# Side-chain substitutions in a minibinder against a cyanobacterial CARD protein

The target, a CARD domain-containing protein from Cyanobacteriota, presents a helical surface where leucines and aromatic rings lie among arginines and acidic side chains. A binder has to cover the nonpolar groups while leaving the charged ones either paired or in water.

Target sequence, possibly one domain of the protein: MNASTLRQLWSLIEDTHTNILLEVNDAELIQQLLRRLENQKLISSEEMKVIRAYISSRLPLIRDLAMLRRGCT

Starting minibinder of 74 residues: PSEEERKRLREEVLRIVERYKKAMDLAKKNYGEDDAEIIEELLKKKIKLAFKRAGIDASDEEIEEIIEEFEKLL

Predicted complex (target, then binder):
Amino acid sequence: MNASTLRQLWSLIEDTHTNILLEVNDAELIQQLLRRLENQKLISSEEMKVIRAYISSRLPLIRDLAMLRRGCT
Amino acid sequence: PSEEERKRLREEVLRIVERYKKAMDLAKKNYGEDDAEIIEELLKKKIKLAFKRAGIDASDEEIEEIIEEFEKLL
Repeated sequence: MNASTLRQLWSLIEDTHTNILLEVNDAELIQQLLRRLENQKLISSEEMKVIRAYISSRLPLIRDLAMLRRGCT
Repeated sequence: PSEEERKRLREEVLRIVERYKKAMDLAKKNYGEDDAEIIEELLKKKIKLAFKRAGIDASDEEIEEIIEEFEKLL
């Protein structure tokens, strides 16, 4: 996965509502992120497999960053 | 900005640096340099937004200097 796609994915994650990132189960969150990324660019089935694996392995990181966004008052 | 707003900005920036630096260290340890680099970009964005809300436009270079200064406090 190239750096441009990686940055697009994380930009998409930052644009996703915090409650979705924290409250949706693992499988559904992966599916929603992939669907939204496909809407932004054409992705081969091979690249899709790589991106799916990446999101799946980084779910704890994604949720930790979402908690930082909900943050502190 | 008022004295109160400057105080709140400093406290907010310190908290942002502390939390994101921890996340950067975890990302390096558990995942990779690319992940840590992305978290650093998010940190810069968050600080820039905090400054903008306080009425301050900060350059990328100023944000980097601020991050370095706050990391020394940790």

All structures and changes in binding described here are computed, and none is measured. Each mutant is compared with its parent, the best design up to that point. Substitutions are always in the binder.

## Arg19→Tyr and Ile38→Tyr

In the starting design, Arg19 of helix 1 rests against target Leu68, and Ile38 of helix 2 against target Leu6 and Trp10. Replacing both with tyrosine is expected to enhance affinity, and this mutant becomes the parent.

Tyr19 spreads over target Leu68, Arg69 and Cys72 and hydrogen-bonds to the backbone of Leu65, while Tyr38 adds target Arg7. Broader coverage may help, as may removing a positive charge near target Arg69, but the two contributions cannot be separated.

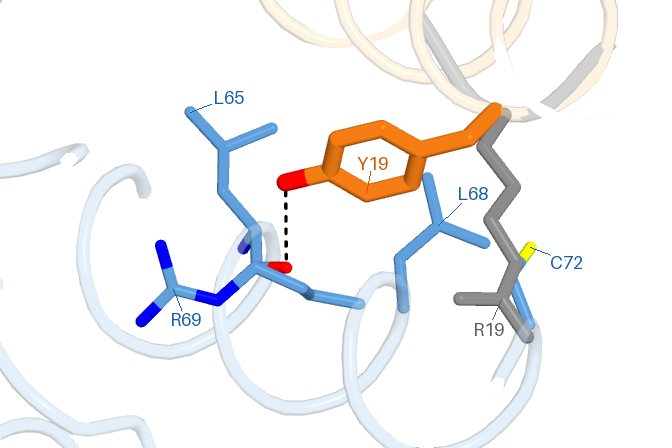
Arg19→Tyr with the old binder laid onto the new pose, showing the old side chain in gray, the new one in orange and target Leu65, Leu68, Arg69 and Cys72 in blue. Throughout, dashed lines are the polar contacts of just the one model drawn; a bond that most other predictions lack is treated as absent in the text.

## Glu41→Trp

Glu41, in helix 2, lies along target Arg7 and forms a salt bridge with it. Tryptophan here is expected to enhance affinity and is carried forward.

The indole keeps contact with target Arg7 without the charge pair. An exposed salt bridge often repays little of its desolvation cost, so the benefit may come from removing the carboxylate as much as from adding a ring.

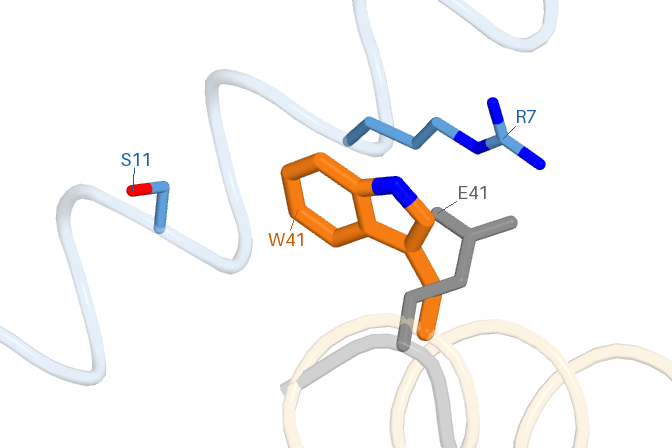
Glu41→Trp beside target Arg7 and Ser11.

## Leu26→Arg

Leu26 of helix 1 touches target Asp64. The arginine substitution is expected to reduce affinity, so the parent keeps leucine.

Arg26 maintains the contact and adds a salt bridge to target Asp64. The pairing probably fails to offset the cost of confining a long, charged side chain where a compact nonpolar one fits.

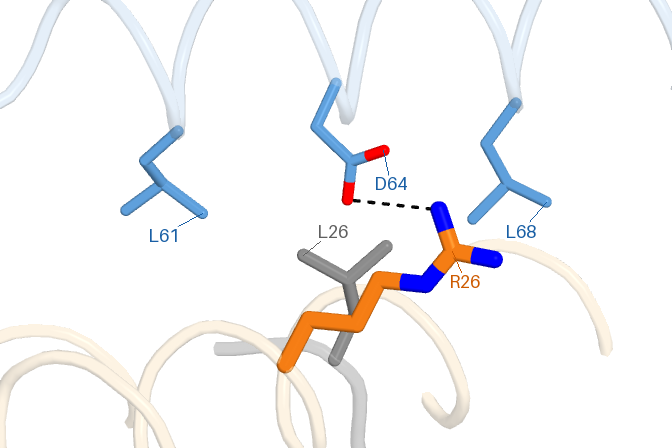
Leu26→Arg with target Leu61, Asp64 and Leu68.

## Ala23→Leu and Leu42→His

Ala23 in helix 1 only grazes target Leu65 and Leu68, whereas Leu42 in helix 2 sits against target Trp10 and Glu14. Together the substitutions are expected to reduce affinity greatly, and neither is kept.

The mutant cannot be placed reliably on the target, so its contacts offer no explanation. Crowding at position 23 and a polar ring at position 42 are both plausible causes.

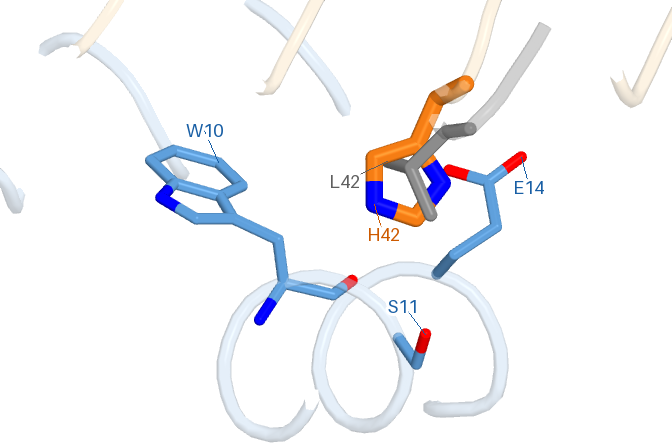
Leu42→His with target Trp10, Ser11 and Glu14.

## Tyr19→Ile

The parent's Tyr19 covers target Leu68, Arg69 and Cys72 and bonds to the backbone of Leu65. A change to isoleucine is expected to enhance affinity, making this mutant the new parent.

Ile19 retains only target Leu68 and Arg69. Elsewhere, binder Tyr20 gains target Leu65, binder Ile39 gains target Leu61, and the hydrogen bond of binder Tyr31 moves from the backbone of target Leu61 to that of Ser57. A compact nonpolar residue may let both helices settle more favorably.

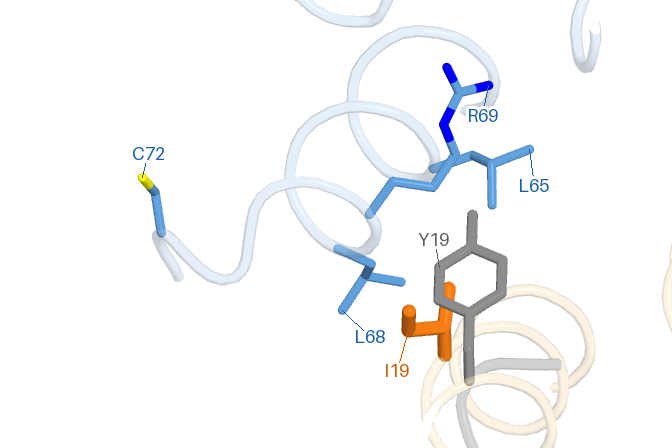
Tyr19→Ile near target Leu65, Leu68, Arg69 and Cys72.

## Lys22→Phe

Lys22, in helix 1, leans on target Leu68. With phenylalanine in its place, expected affinity is essentially unchanged, and the parent stands.

Phe22 meets the same leucine, while binder Ile19 loses target Arg69. The hydrocarbon stem of lysine seems to supply all that this contact needs.

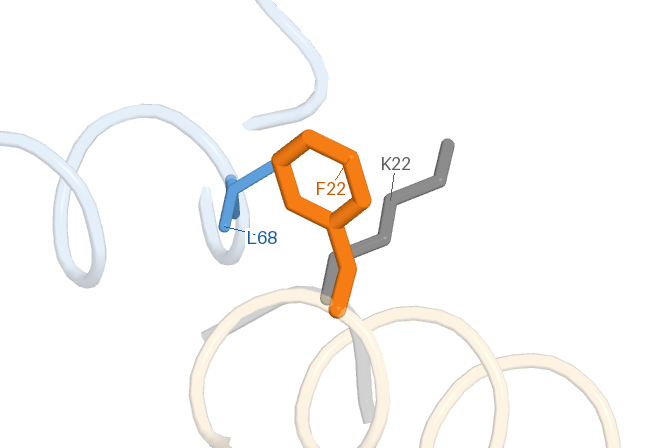
Lys22→Phe next to target Leu68.

## Leu26→Pro and Leu42→Phe

Binder Leu26 contacts target Asp64, and binder Leu42 contacts target Trp10 and Glu14. A large reduction in affinity is expected when both are replaced, and the mutant is set aside.

No dependable binding geometry emerges. Proline lacks the amide hydrogen that a helix uses and may distort helix 1, while phenylalanine may be too bulky at position 42. Either could account for the result.

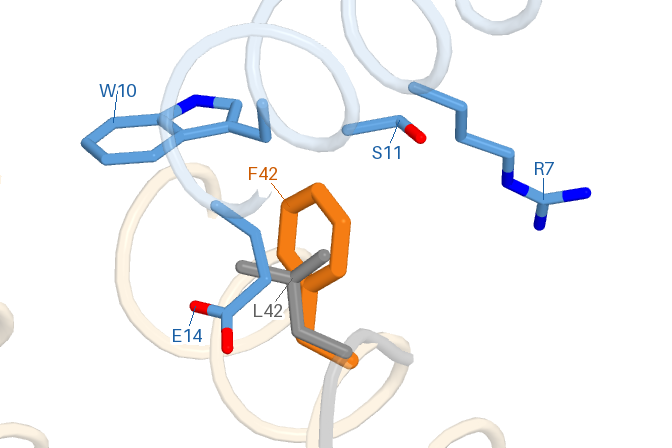
Leu42→Phe with target Arg7, Trp10, Ser11 and Glu14.

## Tyr20→Ile and Tyr31→Ser

Both tyrosines belong to helix 1. Tyr20 hydrogen-bonds to target Glu14 and lies against it and Leu65; Tyr31 covers target Arg58 and Leu61 and bonds to the backbone of Ser57. The pair of substitutions is expected to reduce affinity sharply, so the tyrosines stay.

Ile20 makes no lasting contact, and Ser31 only brushes target Arg58 and Leu61. Several contacts elsewhere also disappear. The shorter side chains probably cannot reach what the rings cover, although the share of each is unresolved.

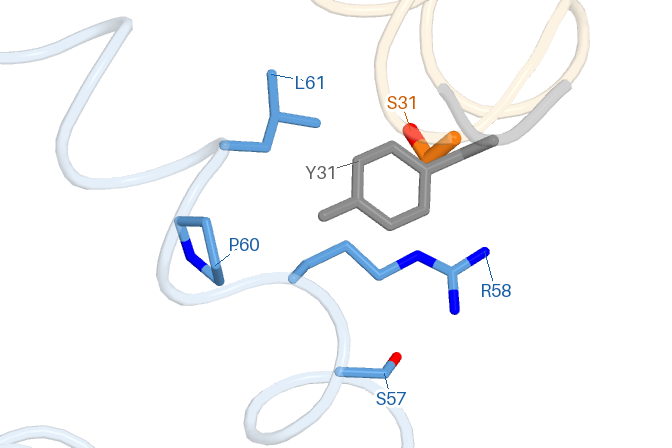
Tyr31→Ser facing target Ser57, Arg58, Pro60 and Leu61.

## Leu42→His

Here Leu42, which abuts target Trp10 and Glu14, is replaced on its own. Histidine is expected to reduce affinity greatly and is not adopted.

His42 touches target Ser11 and Glu14 but leaves Trp10, and binder Trp41 loses target Ser11. Nonpolar contact with the target's indole therefore appears important. This substitution could suffice to explain the earlier result with Ala23→Leu, whose own effect remains unknown.

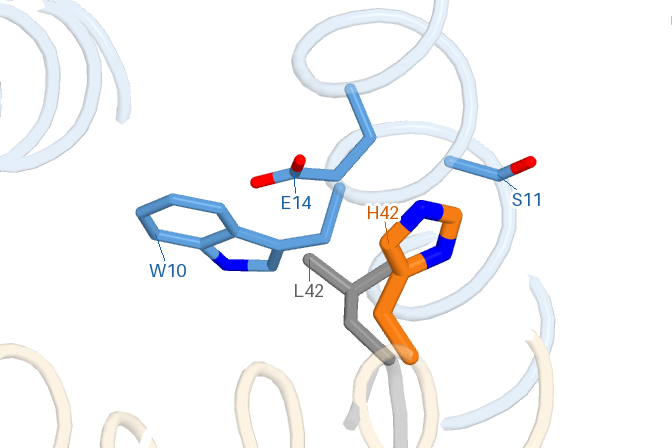
The single substitution Leu42→His beside target Trp10, Ser11 and Glu14.

## Lys46→His

In the parent, Lys46 of helix 2 runs alongside target Glu14 and forms a salt bridge with it. Reduced affinity is expected for the histidine mutant, and lysine is retained.

His46 offers target Glu14 only a hydrogen bond. Being shorter and mostly neutral, histidine is probably a poorer partner for this carboxylate.

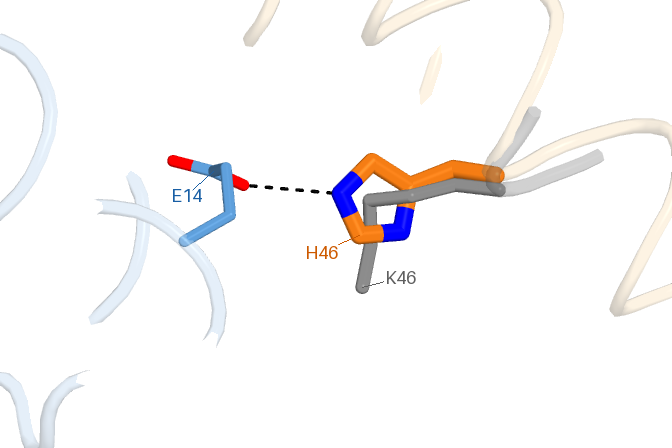
Lys46→His opposite target Glu14.

## Ile19→Phe and Trp41→Asp

Binder Ile19 meets target Leu68 and Arg69, and binder Trp41 now meets target Arg7 and Ser11. This combination is expected to reduce affinity substantially, leaving the parent in place.

Phe19 extends to target Cys72 and Asp41 forms a salt bridge with target Arg7. However, binder Tyr20 loses its packing against target Glu14 and Leu65, and binder Tyr31 its bond to target Ser57. The mutant restores a ring at 19 and an acid at 41, both previously replaced with predicted gains, so either may contribute.

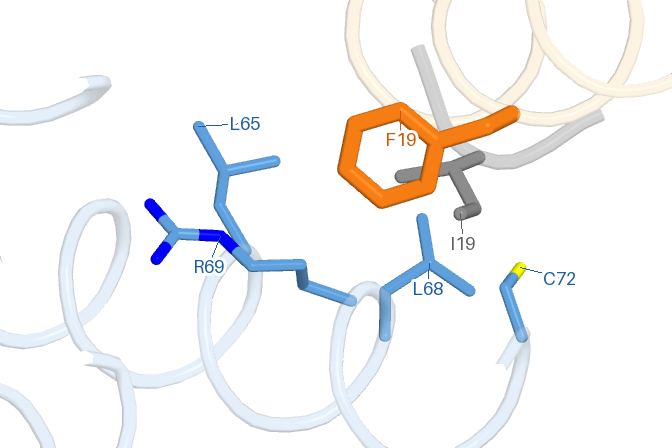
Ile19→Phe with target Leu65, Leu68, Arg69 and Cys72.

## Ile39→Met

Ile39, in helix 2, touches target Leu61. Methionine is expected to leave affinity about the same and is not carried forward.

Met39 contacts target Trp10 instead, and binder Tyr20 no longer packs against target Glu14. One nonpolar contact apparently stands in for another.

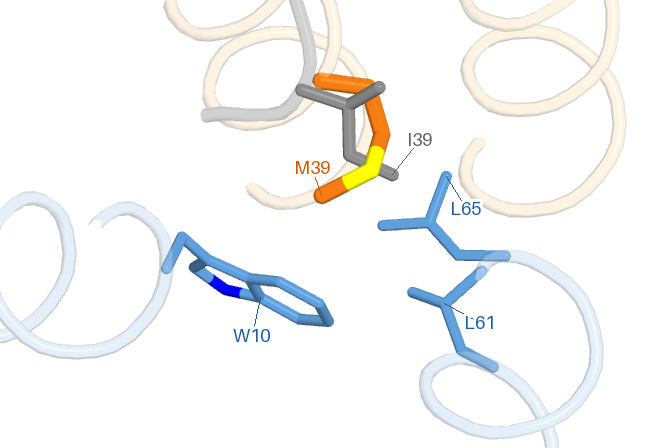
Ile39→Met among target Trp10, Leu61 and Leu65.

## Trp41→Gln

The indole of binder Trp41 lies over target Arg7 and Ser11. No appreciable change in affinity is expected with glutamine, and the parent keeps tryptophan.

Gln41 has no persistent partner on the target, while binder Ile39 picks up target Trp10. That the ring is dispensable suggests the earlier gain here comes mainly from losing glutamate.

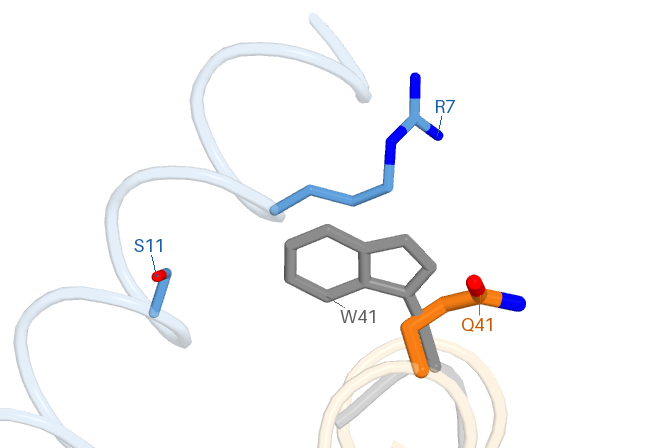
Trp41→Gln near target Arg7 and Ser11.

## Ala27→Gly and Tyr31→Ile

Ala27 and Tyr31 of helix 1 both rest on target Leu61, and the tyrosine also engages target Arg58 and the Ser57 backbone. Changing both is expected to reduce affinity markedly, and the mutant is dropped.

Gly27 scarcely reaches target Leu61. Ile31 still touches target Arg58 and Leu61 but has no hydroxyl for the hydrogen bond. Loss of that bond, thinner cover over the leucine and the tendency of glycine to loosen helices may each play a part.

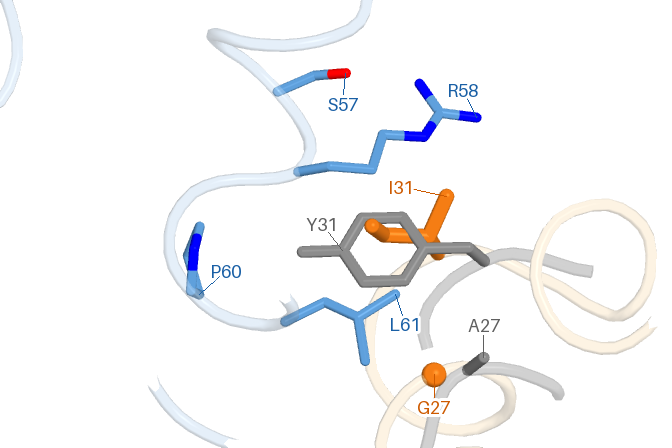
Tyr31→Ile and Ala27→Gly with target Ser57, Arg58, Pro60 and Leu61.

## Leu26→Tyr

Binder Leu26, whose partner is target Asp64, here becomes aromatic. The substitution is expected to reduce affinity greatly, and leucine remains.

Tyr26 hydrogen-bonds to target Asp64 and adds target Leu61, but binder Tyr31 loses its bond to the backbone of target Ser57. The ring may displace this part of helix 1. As with arginine, a larger residue that bonds to the aspartate fares worse than leucine.

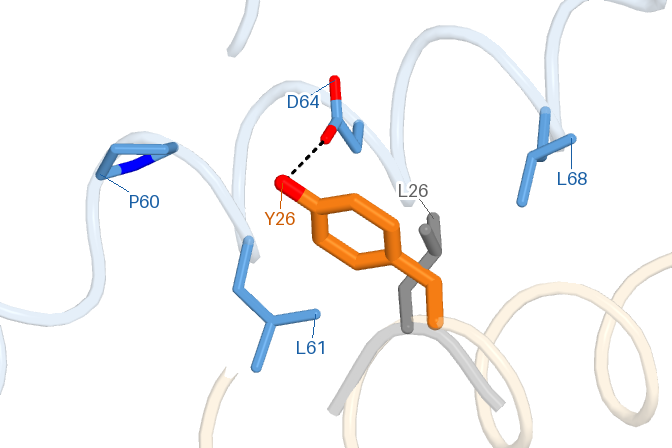
Leu26→Tyr beside target Pro60, Leu61, Asp64 and Leu68.

## Tyr38→Ile and Leu43→Met

In helix 2, Tyr38 spans target Ala3, Leu6, Arg7 and Trp10, whereas Leu43 has no consistent contact with the target. Affinity is expected to stay near that of the parent, which is retained.

Ile38 keeps target Leu6 and Trp10, and Met43 remains unengaged. Binder Ile39 shifts from target Leu61 to Trp10. Unless methionine compensates indirectly, the extra reach of tyrosine seems to add little.

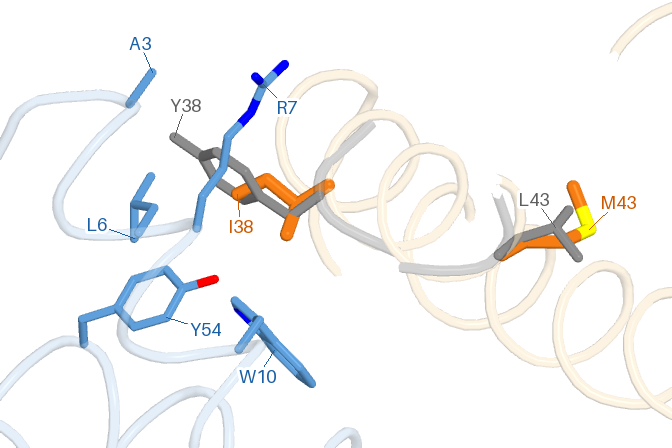
Tyr38→Ile and Leu43→Met with target Ala3, Leu6, Arg7, Trp10 and Tyr54.

## Asp35→Glu and Tyr38→Ile

Asp35 of helix 2 hydrogen-bonds to target Tyr54 and pairs with target Arg58, while binder Tyr38 covers target Ala3, Leu6, Arg7 and Trp10. The two substitutions are expected neither to enhance nor to reduce affinity noticeably, and they are not kept.

Glu35 preserves both polar interactions and adds packing against target Tyr54, Arg58 and Leu61. Ile38 again holds only target Leu6 and Trp10. Either acid appears to serve at position 35, at least alongside Ile38.

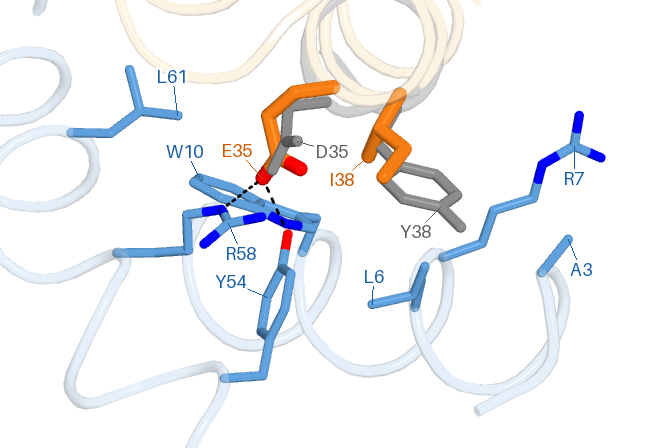
Tyr38→Ile and Asp35→Glu with target residues including Leu6, Trp10, Tyr54 and Arg58.

## Tyr20→Gly

Binder Tyr20 bridges target Glu14 and Leu65, with a hydrogen bond to the glutamate. Removing its side chain is expected to reduce affinity severely, and the parent is unchanged.

Gly20 has no stable contact. Binder Ile19 also releases target Leu68 and Arg69, and the bond from binder Tyr31 moves back to the backbone of target Leu61. Tyr20 probably helps position helix 1, although glycine may also weaken the helix itself.

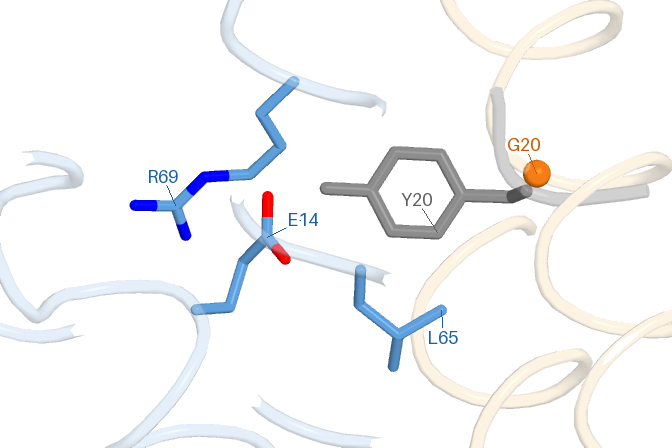
Tyr20→Gly with target Glu14, Leu65 and Arg69.

## The design with Arg19→Ile, Ile38→Tyr and Glu41→Trp

The best design overall is the mutant produced by Tyr19→Ile. Its three differences from the starting minibinder are together expected to enhance affinity greatly, and its interface is predicted with confidence.

Final sequence: PSEEERKRLREEVLRIVEIYKKAMDLAKKNYGEDDAEYIEWLLKKKIKLAFKRAGIDASDEEIEEIIEEFEKLL

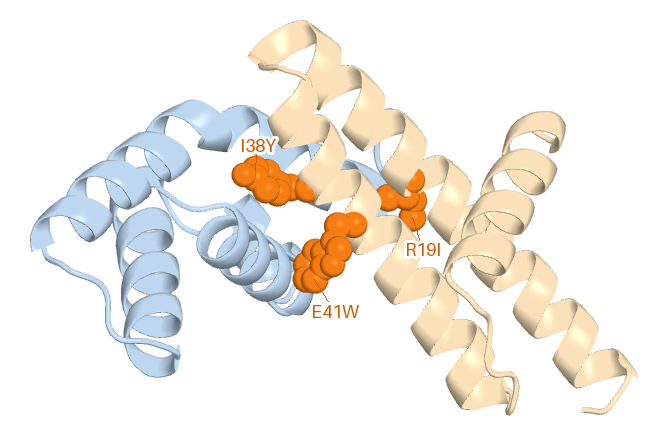
The whole final complex, with the target in pale blue, the binder in pale orange and the side chains that differ from the start as orange spheres.

The predictions favor a binder that covers the target's Trp10, Leu61 and Leu65 with closely fitting side chains and gives its Glu14 polar partners. Single substitutions support tyrosine at binder position 20, spanning target Glu14 and Leu65; leucine at 42, against target Trp10; leucine at 26, beside target Asp64; and lysine at 46, paired with target Glu14. Binder Tyr31 and Ala27 over target Leu61 also appear important, though that evidence comes only from double mutants.

Around these residues, the predictions prefer compact, nonpolar isoleucine at binder position 19 and an uncharged side chain at 41. Positions 22, 38 and 39 tolerate the alternatives tried, and position 35, tested only with acids, accepts either length opposite target Tyr54 and Arg58. They disfavor histidine at 42 or 46, loss of the ring at 20, an acid at 41, and arginine or tyrosine at 26, even where the substitution brings a new hydrogen bond or salt bridge.